Nanobody recognition of an archaeal winged helix-turn-helix protein

The target was a winged helix-turn-helix domain-containing protein from an Altiarchaeales archaeon.

Target sequence, possibly a single domain of the protein: MTYSSSVRDKIFWYIKENPGSCRTEVRDRLGLQNNVSGPAIKELIDRKMVMEGSEKISETTGKSGKALYVASEWQEMLEAQNRLFE

Starting nanobody, numbered sequentially along the chain: QVQLVESGGGLVQAGGSLRLSCAASGSNTDDLIYGWYRQAPGKQRDFLAVIFTDLYTNYADSVKGRFTISRDNAKNTAYLQMNSLKVEDTAVYYCAARYFGPDRNVYWGQGTQVTVSS

Predicted structure:
Amino acid sequence: MTYSSSVRDKIFWYIKENPGSCRTEVRDRLGLQNNVSGPAIKELIDRKMVMEGSEKISETTGKSGKALYVASEWQEMLEAQNRLFE
Amino acid sequence: QVQLVESGGGLVQAGGSLRLSCAASGSNTDDLIYGWYRQAPGKQRDFLAVIFTDLYTNYADSVKGRFTISRDNAKNTAYLQMNSLKVEDTAVYYCAARYFGPDRNVYWGQGTQVTVSS
Repeated sequence: MTYSSSVRDKIFWYIKENPGSCRTEVRDRLGLQNNVSGPAIKELIDRKMVMEGSEKISETTGKSGKALYVASEWQEMLEAQNRLFE
Repeated sequence: QVQLVESGGGLVQAGGSLRLSCAASGSNTDDLIYGWYRQAPGKQRDFLAVIFTDLYTNYADSVKGRFTISRDNAKNTAYLQMNSLKVEDTAVYYCAARYFGPDRNVYWGQGTQVTVSS
């Protein structure tokens, strides 16, 4: 594993605050390398915390990639802070 | 799987300060999100503060500026620093934890009494 839980969580929060960002935008805007951001984003998707949407053109590379969003279940929980521990 | 033990409660005069501790034991405690709640007699349990694994925090409006949540992963412990205490802060204070991620299991401590006297 090439990344810490702290970095994975920073990526999660970035996507929450910047819905529709793609992998390369997340990587570049957070100043990460592919061997960190790629696996961390994959973990978030595999754990159903982040989901992929439509293709978009990356603002940082000009290449196509899928938009990323926080899964709706998590969005609702984070907005209702007192429900995180229900 | 995870056990939480609160400590640090007690009697304090209004305007005083108190620090609560929540010691966690179990597996993967670095991945825990911690929360603090309180419950006064006859009232609903109130959210106070939450701290995530990346140290992101949030507070209920009623305690913002007076209470600070923190964590020390080397000690597997979360803290609640309570300053400028008021009589209305009198309650049983509970620590809660859950893993960051889709697992919705929540672990609770037994609570610690805080009594603020005038």

All structures and binding outcomes described here were predicted by computation, and none was measured.

1. With R98F+F100S, computed binding went down relative to the starting nanobody, which remained the template, the best design so far and the basis of the next variant. The mutations removed a positive charge from CDR3 and moved its aromatic ring. Neither nanobody could be placed reliably on the target, so no contact explained the decline.

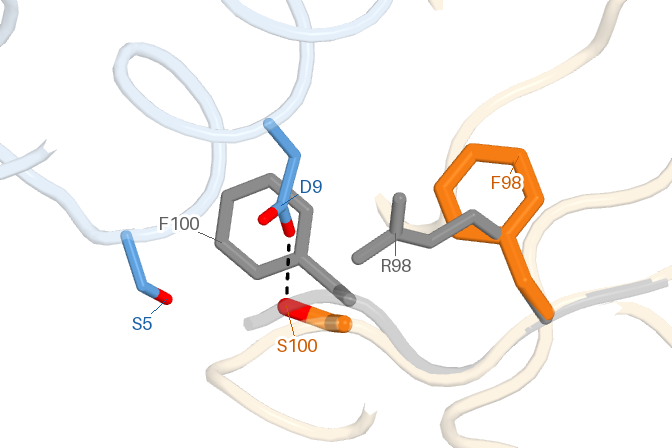
R98F+F100S near target Ser5 and Asp9, with the old binder laid onto the new pose, old side chains gray, new ones orange and target residues blue. Only one of the repeated predictions is pictured each time, with dashes for its possible hydrogen bonds; a bond that most other predictions lack is treated as absent in the text.

2. Y34N+F100A lowered computed binding, and the template was kept. Aromatic rings in CDR1 and CDR3 gave way to smaller side chains, but the binding mode was still too uncertain to show what either had contributed.

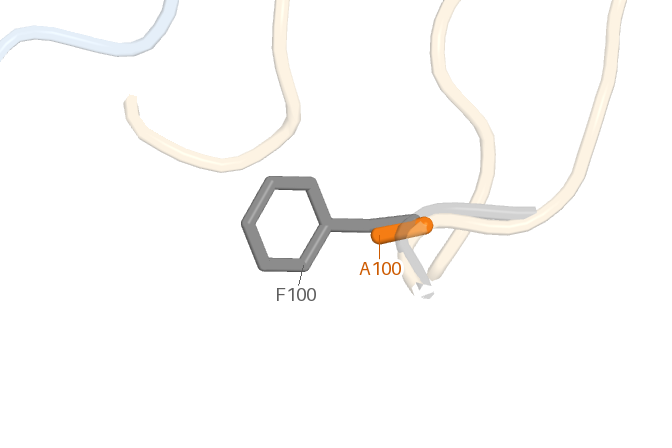
F100A, with the old binder laid onto the new pose and no target residue close enough to draw.

3. Y56R sent computed binding sharply up and became the template. A well-defined complex now emerged, in which Arg56 of CDR2 lay against target Trp13 and formed a salt bridge with target Glu17. Arginine can rest its long, flat-ended side chain on an aromatic ring while pairing with a carboxylate. Tyrosine lacks the charge, which probably accounted for the difference.

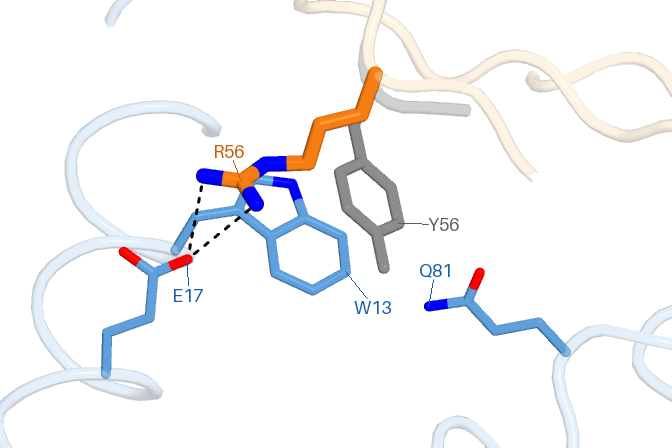
Y56R with target Trp13, Glu17 and Gln81.

4. Computed binding went steeply down with F52M+F100M, which was discarded. In the template, Phe52 of CDR2 nestled against target Trp13, Leu78, Gln81 and Leu84. Phe100 of CDR3 met target Asp9, Phe12, Trp13, Met49 and Trp74, and made a backbone hydrogen bond to target Arg47. The variant had no dependable placement, suggesting that two flexible methionines could not replace both rigid rings at once.

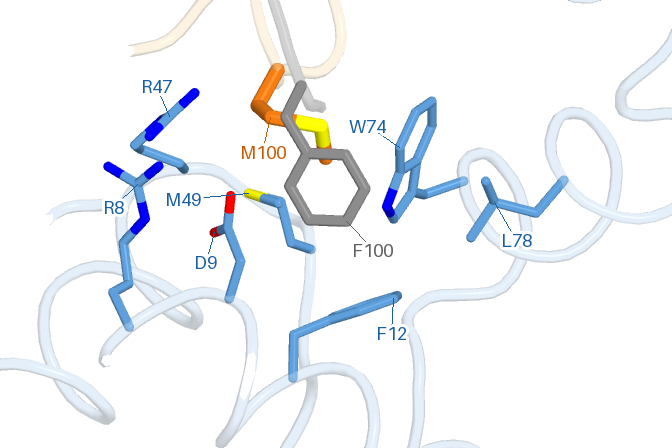
F100M, laid onto the template's pose, near target Phe12, Met49 and Trp74.

5. F100M+D103Q also brought computed binding far down, leaving the template in place. The binder's Asp103, in CDR3, had made no lasting contact, whereas its Phe100 had occupied a largely hydrophobic site. The ring was therefore the more obvious loss, but the variant's orientation was unresolved and the two effects could not be separated.

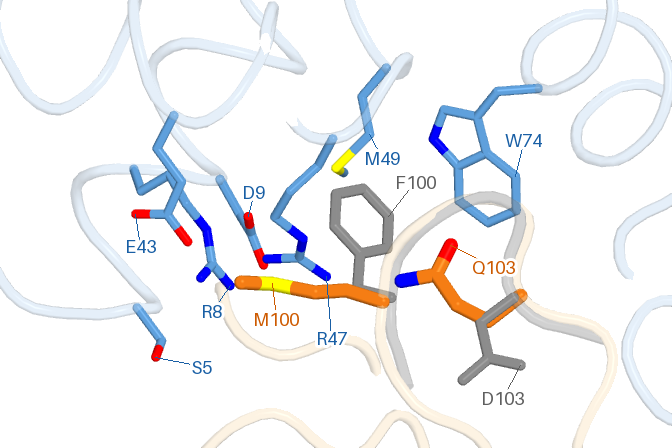
F100M+D103Q, laid onto the template's pose, near target Asp9, Arg47, Met49 and Trp74.

6. For F52M+F100L, computed binding dropped heavily, and the variant was set aside. No clear binding mode survived. Both replacements were hydrophobic, so nonpolar character alone seemed insufficient when the binder gave up both rings that had touched target Trp13.

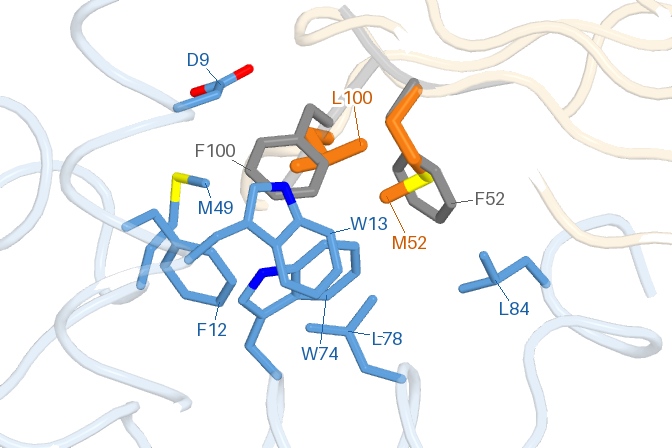
F52M+F100L, laid onto the template's pose, near target Phe12, Trp13, Trp74 and Leu84.

7. F52G+G101S produced a large fall in computed binding and was not retained. Glycine removed the whole side chain that had met target Trp13 and Leu78, while serine added bulk where CDR3 had only brushed target Met49 and Trp74. Either change might have left the complex as ill-defined as it became.

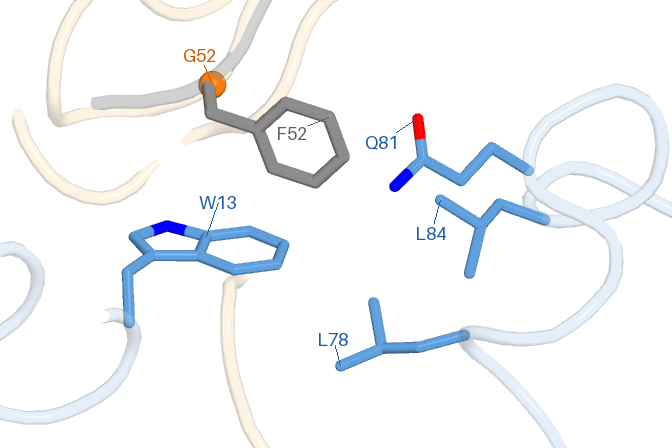
F52G, laid onto the template's pose, near target Trp13, Leu78, Gln81 and Leu84.

8. Under I33F+T53P, computed binding went down, and the template stood. In CDR1, Ile33 had touched target Phe85, and the larger Phe33 also reached target Trp74, Met77 and Leu84. In CDR2, Pro53 lay against target Trp74 but could not reproduce the hydrogen bond from Thr53 to target Asp9. The nanobody shifted, making other nonpolar contacts while its Phe52 left target Trp13 and its Asp31 lost target Ser5 and Arg8. The added packing apparently did not repay those losses.

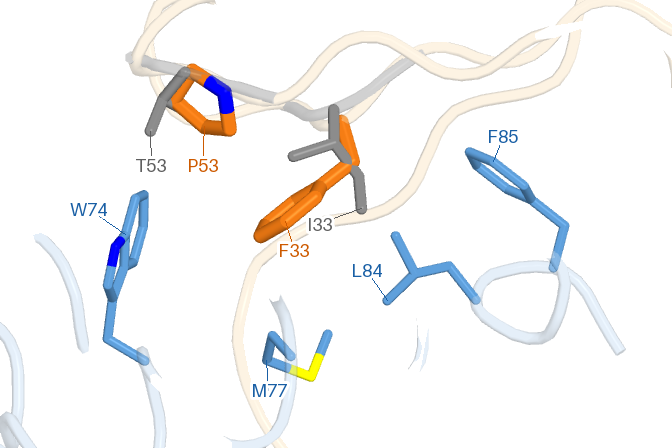
I33F+T53P near target Trp74, Met77, Leu84 and Phe85, with the old binder laid onto the new pose.

9. A97R+G101E took computed binding down by a wide margin and was rejected. These small CDR3 residues had grazed the target, Ala97 at Phe85 and Gly101 at Met49 and Trp74. Long, charged side chains plausibly fitted poorly beside such nonpolar groups, though the variant gave no trustworthy structure to confirm it.

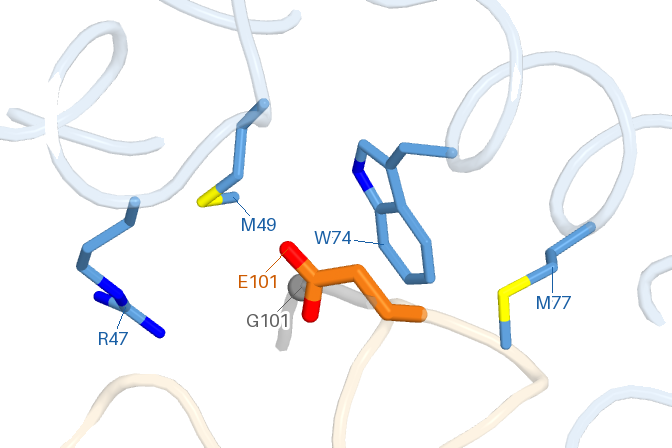
G101E, laid onto the template's pose, near target Arg47, Met49, Trp74 and Met77.

10. F52M alone reduced computed binding, so the template kept Phe52. Methionine still touched target Gln81 but lost the ring's contacts with target Trp13, Leu78 and Leu84, and the binder's Asp31 lost its hydrogen bond to target Ser5. The site thus appeared to favor a broad aromatic face. The decline was smaller than in variants 4 and 6, implying that their mutations at binder position 100 had added to the cost.

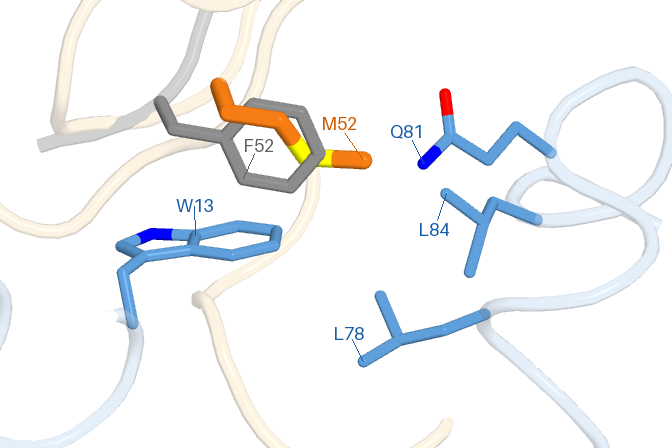
F52M with target Trp13, Leu78, Gln81 and Leu84.

11. Computed binding went up with T29V+F100M, the next template. Met100 preserved the contacts of Phe100, while CDR1 position 29 made no steady contact as either threonine or valine. The binder's Asp31 gained a salt bridge to target Arg47, although it also approached the like-charged target Glu43, and its Pro102 reached target Glu73. Since F100M had fared badly with other partners, Val29 may have helped indirectly by settling CDR1, but it was never tested alone.

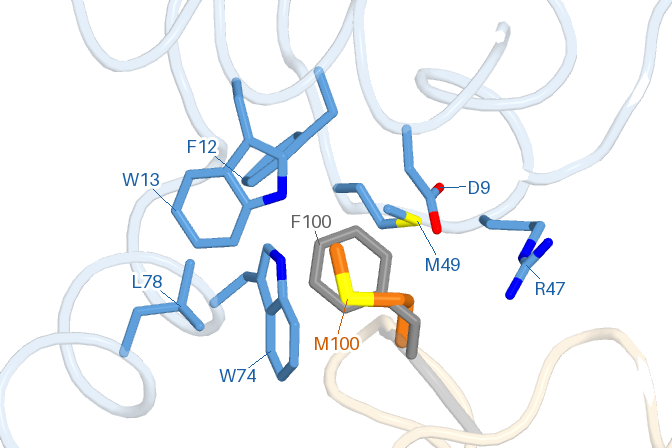
F100M with target Phe12, Trp13, Met49 and Trp74.

12. A97F+R104E cut computed binding severely and was not carried forward. In CDR3, Arg104 had been close to target Arg47, so reversing its charge might have relieved a repulsion, while Phe97 put a large ring where alanine had just reached target Phe85. The variant could not be positioned with confidence. Crowding at binder position 97 or an acid near target Glu73 were possible causes.

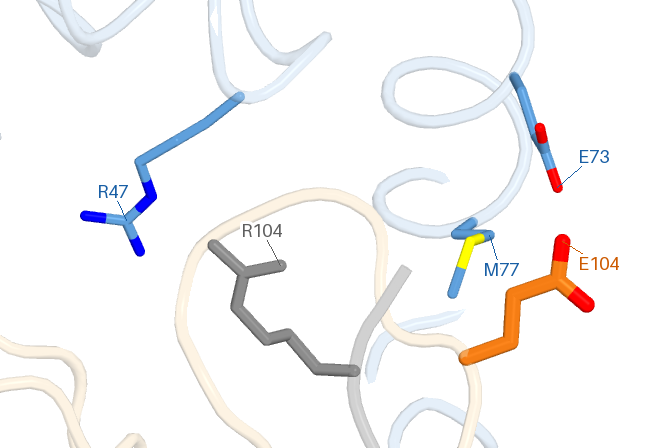
R104E, laid onto the template's pose, near target Arg47, Glu73 and Met77.

13. With G35T, computed binding went far down, and the template was unchanged. Gly35 of CDR1 had made only slight contact with target Phe85, yet this single mutation left the binding mode uncertain. Glycine probably provided room for the target's ring, which a branched threonine would obstruct.

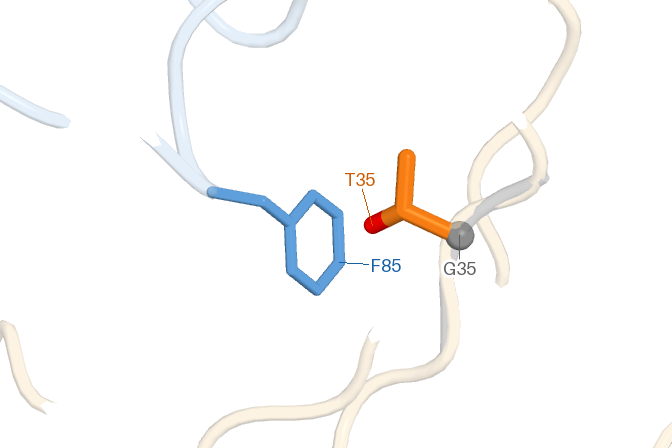
G35T, laid onto the template's pose, beside target Phe85.

14. M100F+D103Q raised computed binding and became the template. The restored Phe100 made the same contacts as methionine, perhaps with a snugger fit. The binder's Asp103 had by now paired with target Lys48 but also lay near target Glu73, and neutral Gln103 gave up both the attraction and the repulsion. Neither mutation could be credited alone, and Gln103 had also been present in the much poorer variant 5.

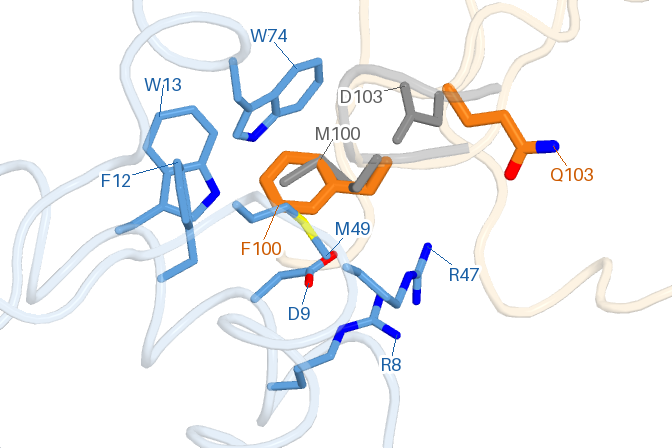
M100F+D103Q near target Phe12, Trp13, Arg47, Met49 and Trp74.

15. R56D+R104H drove computed binding sharply down and was dropped. The binder's Arg56 had bridged to target Glu17 across target Trp13, and its Arg104 now rested against target Met77. The variant had no reliable orientation. An aspartate facing a glutamate would turn attraction into repulsion, a likely cause, although the histidine may have contributed.

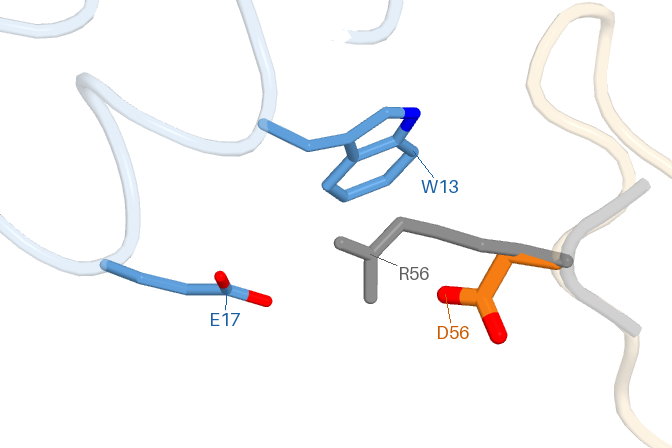
R56D, laid onto the template's pose, near target Trp13 and Glu17.

16. A large decrease in computed binding followed T53S+R56Y, and the template was retained. Ser53 kept the hydrogen bond to target Asp9 and added contact with target Ser5, including a hydrogen bond to its backbone. Tyr56 still lay against target Trp13, but the salt bridge to target Glu17 was gone. The binder's Asp31 and Pro102 also parted from target Ser5 and Lys48, respectively. Together with variant 3, this pointed to the charge at binder position 56 as the main loss.

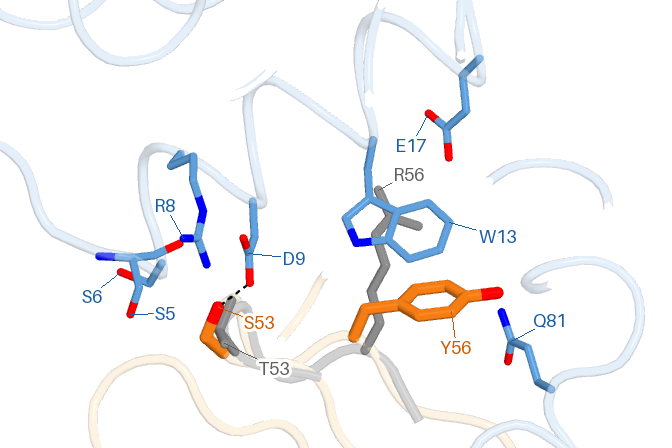
T53S+R56Y with target Ser5, Asp9, Trp13 and Glu17.

17. F52R+R98Q lowered computed binding greatly and was not adopted. Arg52 brought a charge into the mostly nonpolar site of Phe52. In CDR3, Gln98 replaced an arginine that had lain along target Leu84 and Phe85 and hydrogen-bonded to the Leu84 backbone. The complex was no longer well defined, and either mutation could have been responsible.

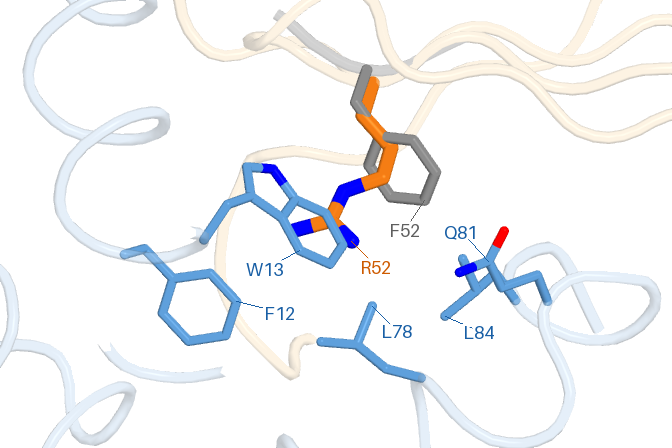
F52R, laid onto the template's pose, near target Trp13, Leu78, Gln81 and Leu84.

The best design was variant 14, which differed from the start by T29V+Y56R+D103Q and had far higher computed binding.

Final nanobody sequence: QVQLVESGGGLVQAGGSLRLSCAASGSNVDDLIYGWYRQAPGKQRDFLAVIFTDLRTNYADSVKGRFTISRDNAKNTAYLQMNSLKVEDTAVYYCAARYFGPQRNVYWGQGTQVTVSS

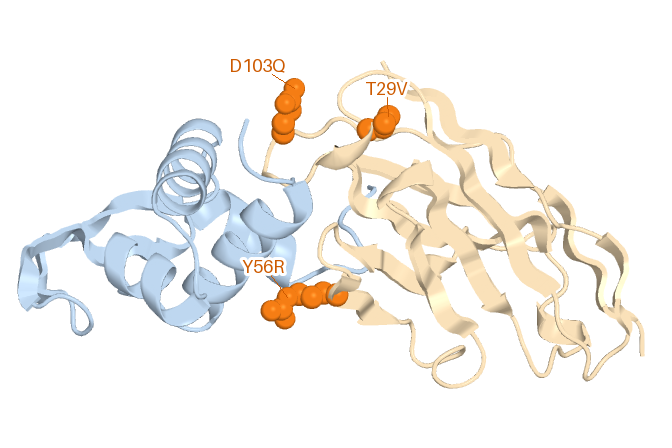
The final complex, with the target pale blue, the binder pale orange and side chains that differ from the start as orange spheres.

The predictions favored a binder that gripped target Trp13 from several sides. The clearest preference was for arginine at binder position 56, lying against that ring and pairing with target Glu17. Phenylalanine was favored at binder position 52, against target Trp13, Leu78 and Leu84. It also suited binder position 100, among target Phe12, Trp13, Met49 and Trp74, where methionine served only in a variant carrying Val29.

Target Phe85 formed another center of the modelled interface, surrounded by the binder's Ile33, Tyr37, Val50, Ala96, Arg98, Val106 and Trp108, with Gly35 apparently leaving it space. Polar support came from the binder's Asp31, facing target Ser5, Arg8 and Arg47, and from its Thr53, hydrogen-bonded to target Asp9. Val29 and Gln103 accompanied gains in computed binding without steady contacts of their own.

The predictions disfavored losing the positive charge at binder position 56, replacing the ring at 52 or enlarging Gly35. On the weaker evidence of paired mutations, they also argued against larger or charged side chains at binder positions 97 and 101, and against trading established polar contacts for extra hydrophobic packing.